Interviewer: What is the target, and where is the site?

Designer: It is a nucleotidyltransferase domain-containing protein from unclassified Candidatus Bathyarchaeota. The site spans a helical surface and neighbouring strands and loops.

Interviewer: The target sequence is: MGVWRKSFYRARCTMLVKVFRMDKMELRELHRFFKGEEPIVVAYLFGSVAKGAVGGLSDVDVAVLLSKGYDLTLDYRLYLIDKLTEIIGKETDVVMLNEVSPLLRYEVIKCGKVLYCRDECERVAFEERTLDEYLDMGRIEKEYLRCLLQKES

The starting minibinder, 70 residues long, is: SYRAQMDELRPLYRDAKPDAPDTERHRWLIAYIDRLFNRLEAAIAEPNPDEDRVRDLLAEIAELEKELAN

What kind of evidence are we discussing?

Designer: Structures and binding outcomes alike are computational estimates, and none has been measured. Each variant is built on, and compared with, the best design so far, the incumbent.

Interviewer: What does E67G, in the binder's third helix, do?

Designer: It is predicted to be deleterious. Neither it nor the start can be placed reliably on the target, so contacts offer no explanation, though glycine may weaken the helix.

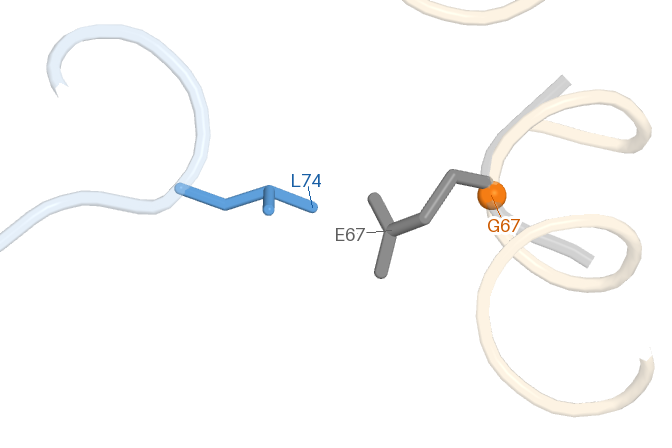
E67G is shown with target L74, the old side chain in gray, the new in orange and target residues in blue. Only one of the repeated predictions is pictured each time, with dashes for its possible hydrogen bonds; some don't hold up in repeat predictions, and the text doesn't count them.

Interviewer: And L64M, in the same helix?

Designer: Predicted affinity is higher, and this variant becomes the incumbent. The binder now has a credible placement, with M64 against target L74. Flexible methionine may fit that hydrophobic side chain better than branched leucine does.

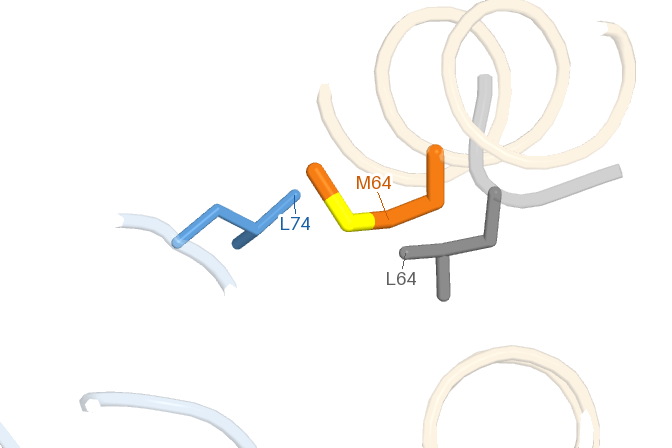
L64M is shown with target L74.

Interviewer: What about A45L, in the second helix?

Designer: Predicted affinity is lower. Binder A45 has no stable target contact, so it is unclear why leucine leaves the placement uncertain.

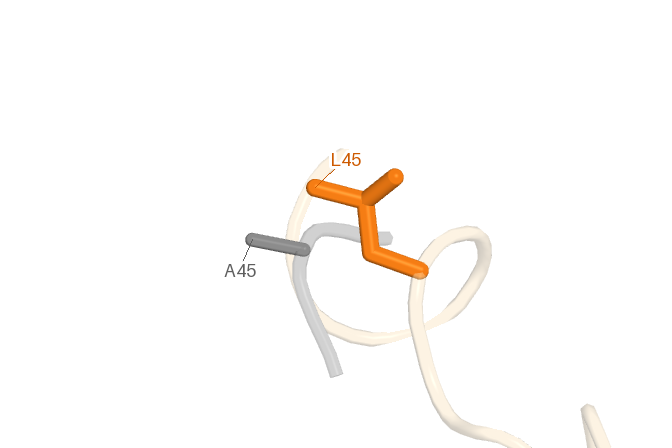
A45L is shown, with no target residue near enough to draw.

Interviewer: How does E67I fare?

Designer: It is predicted to be strongly deleterious. In the incumbent, E67 lies against target L74, whereas the variant has no dependable placement. A hydrophobic neighbour is evidently not enough to favor isoleucine, which, like glycine, may support the helix less well than glutamate.

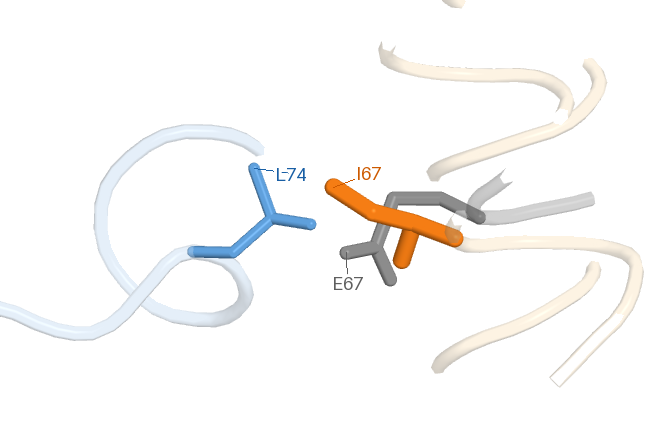
E67I is shown with target L74.

Interviewer: What happens with R39E, in the second helix?

Designer: Predicted affinity is far lower. Binder R39 forms a salt bridge with target D93. Glutamate presumably turns that attraction into repulsion, and the binding mode becomes uncertain.

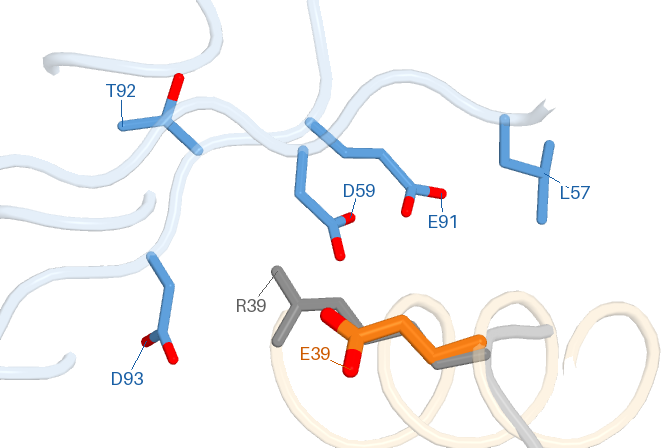
R39E is overlaid on the earlier pose with target D59, E91 and D93.

Interviewer: And R35P together with E67K?

Designer: The pair is predicted to be strongly deleterious. Binder R35 touches target E91 and hydrogen-bonds to the T92 backbone, while binder E67 meets target L74. The variant cannot be placed reliably. Proline probably disrupts the second helix, but neither replacement is isolated.

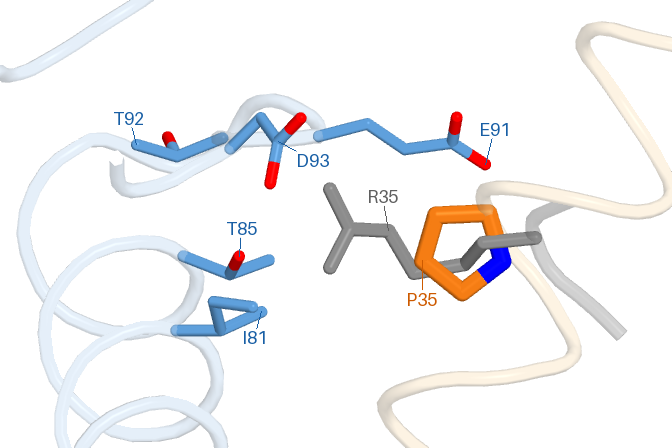
R35P is overlaid on the earlier pose with target E91, T92 and D93.

Interviewer: What of Y32P with E46K?

Designer: Predicted affinity is much lower, with no clear binding mode. In the second helix, Y32 hydrogen-bonds to target R77 and rests against L78 and I81, while the binder's loop residue E46 has no lasting contact. Trading that ring for a helix breaker is the likelier cause, though the effects cannot be separated.

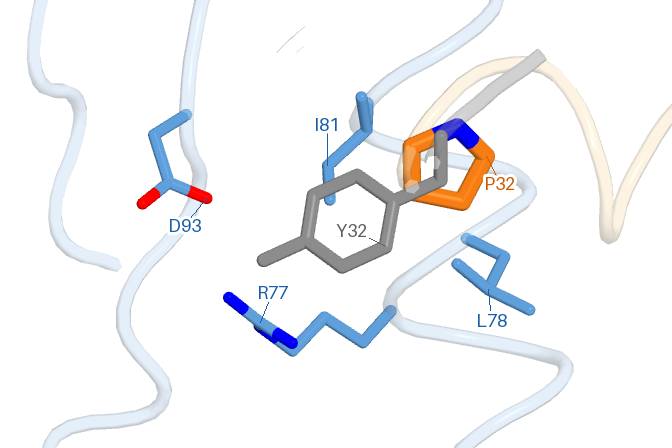
Y32P is overlaid on the earlier pose with target R77, L78 and I81.

Interviewer: What does W28R do in the second helix?

Designer: It is predicted to be beneficial and is carried forward. Like tryptophan, arginine lies against target L78, Y79 and D82, but it adds a salt bridge to D82 as the binder shifts. Its long stem seems to preserve the packing while its charged tip serves the acid.

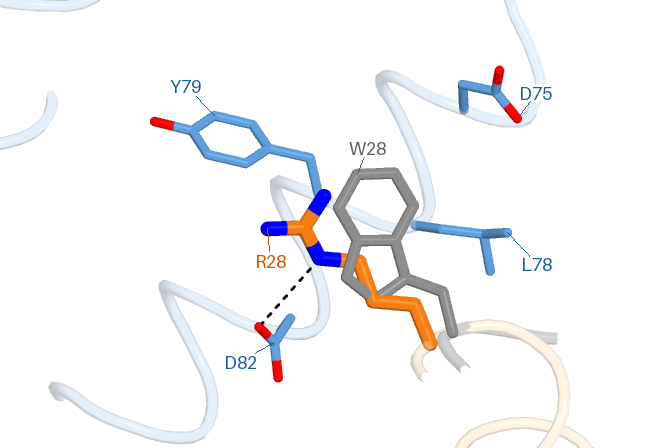
W28R is shown with target L78, Y79 and D82.

Interviewer: And R35L?

Designer: Predicted affinity is higher, giving a new incumbent. Arginine hydrogen-bonds to target T85 and touches E91, whereas leucine sits against E91 and D93. The binder moves, so that its N38 hydrogen-bonds to target E91 and its R39 rests against target D59, although its R28 nears the like-charged target K83. The gain may come from this reseating.

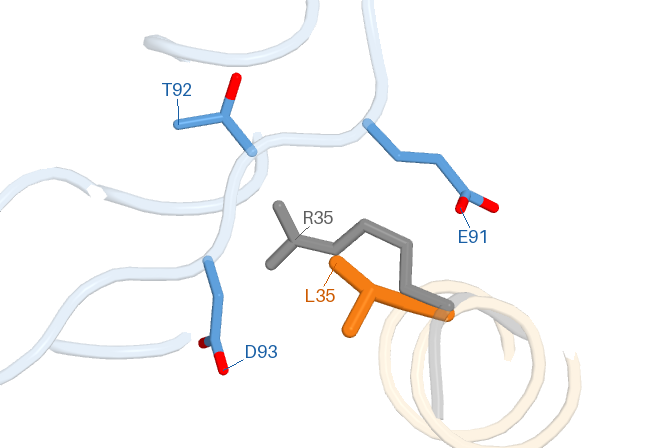
R35L is shown with target E91, T92 and D93, the old binder overlaid on the new pose.

Interviewer: How about R27Y, also in the second helix?

Designer: That replacement is predicted to be strongly deleterious. Binder R27 forms a salt bridge with target D82, while tyrosine finds no stable partner and the pose changes. Binder E24 no longer sits near the like-charged D82, but that apparently fails to compensate.

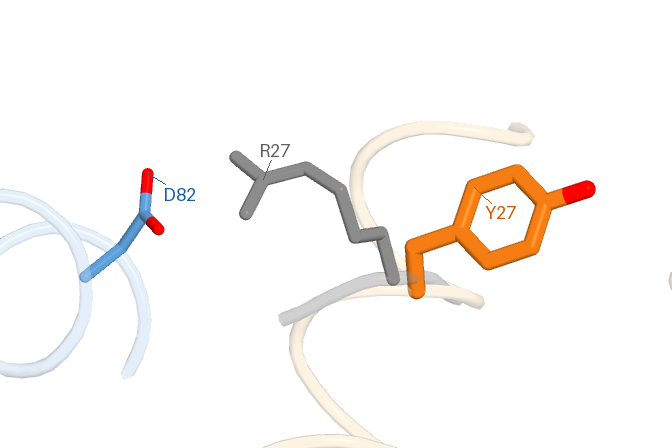
R27Y is shown with target D82.

Interviewer: What if L35R is combined with N38A?

Designer: Predicted affinity is far lower. The restored arginine forms salt bridges with target E91 and D93 and bonds to the T92 backbone. Alanine touches target L57 but gives up asparagine's hydrogen bond to E91. As the binder shifts, its R39 loses target D61 and the V60 backbone. Attractive new contacts may thus cost better ones elsewhere.

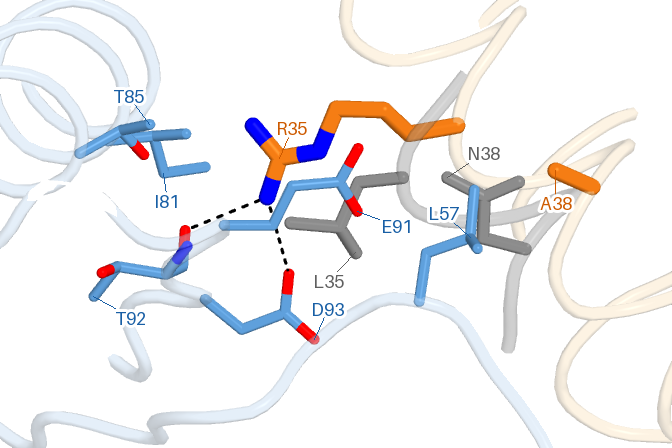
L35R and N38A are shown with target L57, E91, T92 and D93.

Interviewer: What does R28D do?

Designer: It is predicted to be strongly deleterious, leaving the placement unresolved. Short, negative aspartate probably cannot match arginine's reach across target L78 and Y79, and it would repel D82.

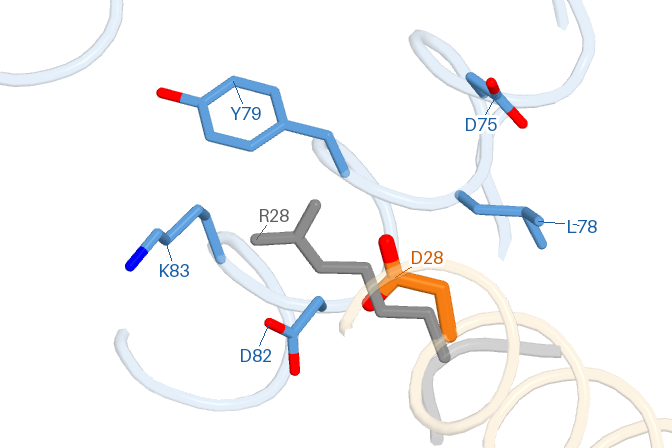
R28D is overlaid on the earlier pose with target L78, Y79, D82 and K83.

Interviewer: And H26S with R39Q, both in the second helix?

Designer: Predicted affinity is much lower. Binder R39 forms salt bridges with target D59, D61 and D93 and hydrogen-bonds to the V60 backbone, while glutamine offers only a hydrogen bond to D93. Binder position 26 has no persistent contact before or after.

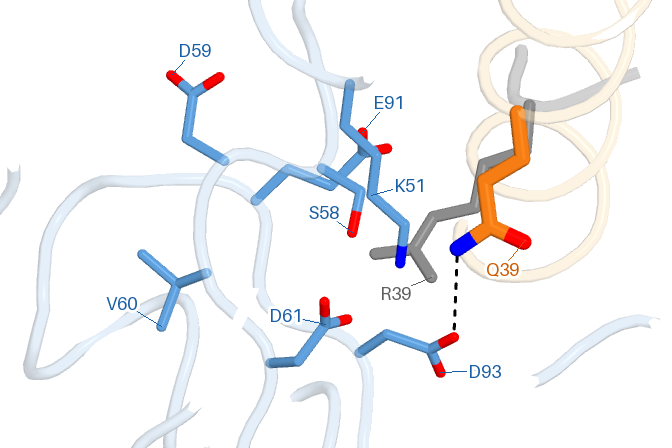
R39Q is shown with target D59, V60, D61 and D93.

Interviewer: What about R39Q alone?

Designer: It is predicted to be deleterious, though less so than the pair. Glutamine again bonds only to target D93, and binder R53 loses its salt bridge to target D59. This acidic cluster appears to want a positive charge. The comparison suggests that H26S adds a cost, which its contacts do not explain.

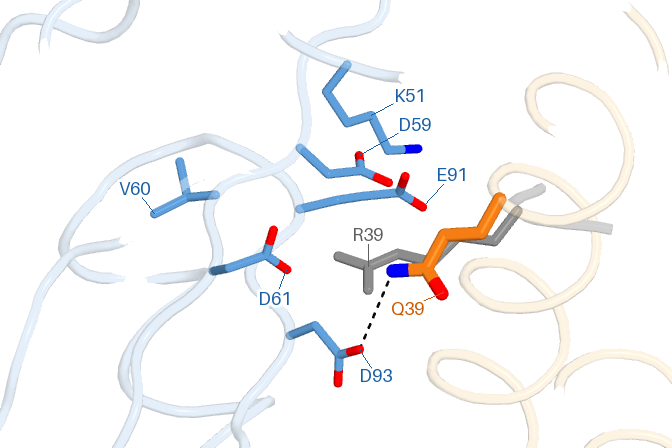
R39Q alone is shown with target D59, V60, D61 and D93.

Interviewer: How does L35V fare?

Designer: Predicted affinity is far lower. Leucine's fit against target E91 and D93 gives way to an uncertain placement. Valine is also hydrophobic, but it is shorter and branches next to the backbone, which may spoil both reach and helix stability.

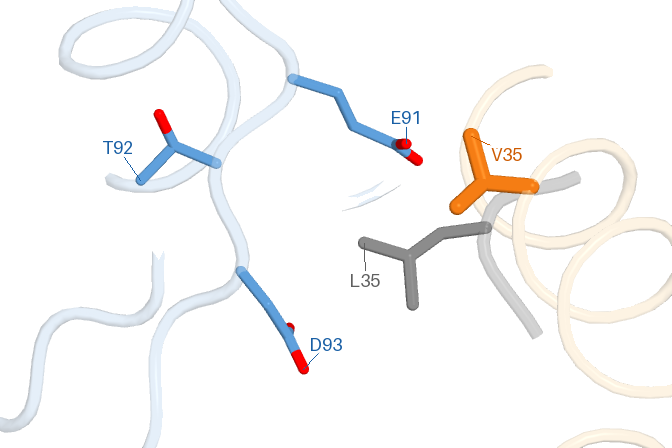
L35V is shown with target E91, T92 and D93.

Interviewer: What about E46Q in the loop, with D56E in the third helix?

Designer: Together they are predicted to be neutral, so the incumbent stays. Glutamine gains contact with target V54, while glutamate loses aspartate's hydrogen bonds to target S7 and its contact with F8. Gain and loss may cancel, or both may matter little.

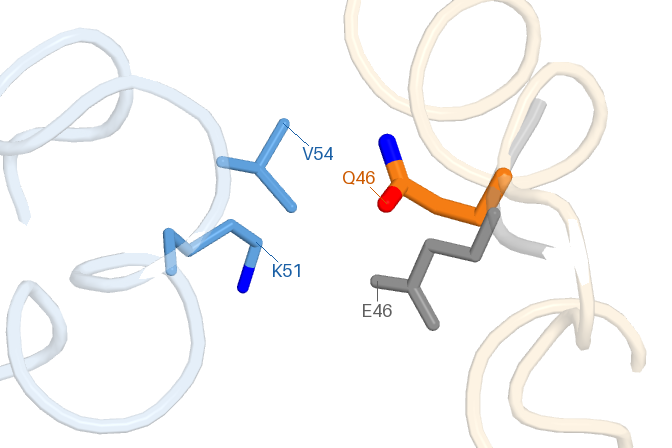
E46Q is shown with target K51 and V54.

Interviewer: And P18A in the first helix, with E60R in the third?

Designer: The pair is predicted to be beneficial, and both are kept. Binder E60 forms salt bridges with target K6 and R77 and touches F8. Arginine instead pairs with target D93, despite lying near the positive R77. Binder Y32 also gains packing against R77 and D93 and a hydrogen bond to D93. Binder position 18 has no stable contact either way, but alanine may steady its helix, so neither replacement gets sole credit.

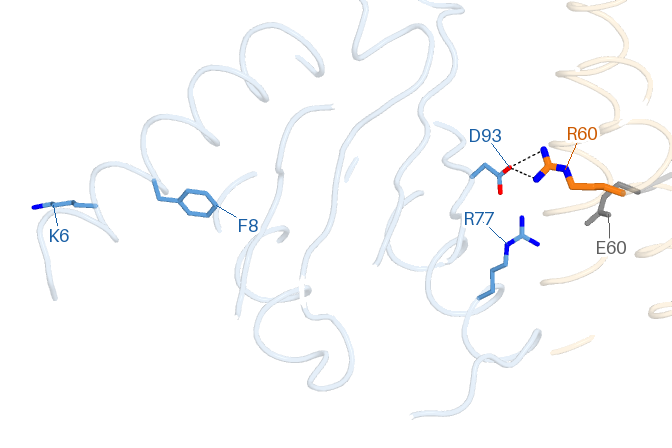
E60R is shown with target K6, F8, R77 and D93.

Interviewer: What does R28Y do?

Designer: Predicted affinity is much lower, and the binding mode is no longer clear. Tyrosine might cover target L78 and Y79, but it cannot reproduce arginine's salt bridge to D82. That fits arginine also outperforming tryptophan and aspartate here.

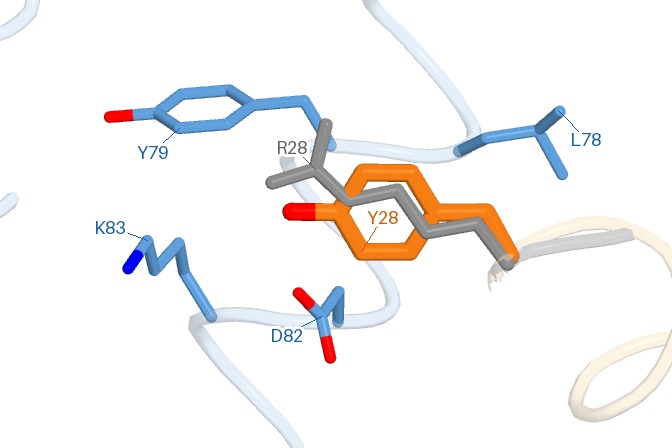
R28Y is overlaid on the earlier pose with target L78, Y79, D82 and K83.

Interviewer: And L29D with L35I?

Designer: This variant is predicted to be strongly deleterious and lacks a reliable placement. In the incumbent's second helix, L29 meets target L78, and L35 lies against target E91 and T92. Aspartate would put a charge against a hydrophobic surface, and isoleucine branches as valine does. Either or both could be responsible.

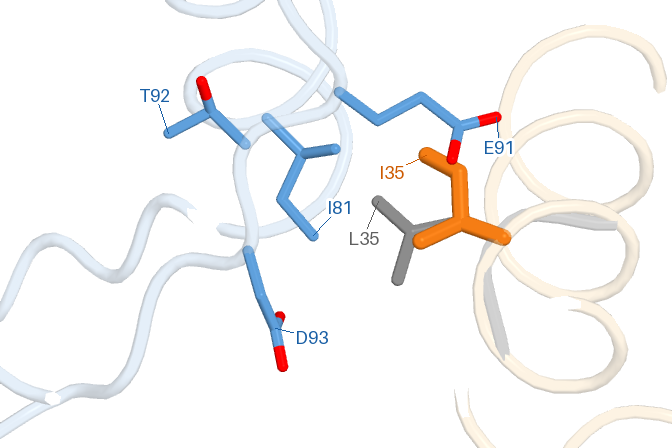
L35I is overlaid on the earlier pose with target E91, T92 and D93.

Interviewer: Which design comes out best overall?

Designer: The one carrying P18A, W28R, R35L, E60R and L64M. Its predicted affinity is far higher than the start's, and its interface is modelled with confidence.

Its sequence is: SYRAQMDELRPLYRDAKADAPDTERHRRLIAYIDLLFNRLEAAIAEPNPDEDRVRDLLARIAEMEKELAN

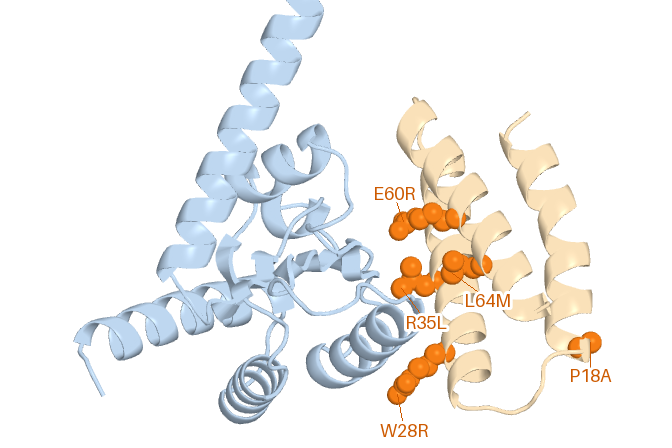
The whole final complex is shown with the target pale blue, the binder pale orange and side chains that differ from the start as orange spheres.

Interviewer: So what does this target want from a binder?

Designer: The predictions favor arginines facing its acids. Binder R39 engages target D59, D61 and D93, and binder R28 pairs with target D82 while lying along L78 and Y79. Binder R25, R53 and R60 add salt bridges to target D75, D59 and D93 respectively, though their individual worth is not isolated.

They also favor well-shaped packing around those charges: binder Y32 against target R77, L78 and I81, binder L29 against target L78, and binder M64 and E67 against target L74. Leucine is preferred at binder position 35, beside target E91 and T92, with binder N38 hydrogen-bonding to E91.

The predictions argue against acids or the uncharged residues tried at binder positions 28 and 39, tyrosine at 27, valine at 35, leucine at 45, glycine or isoleucine at 67, and probably proline within the second helix, which carries most of the interface.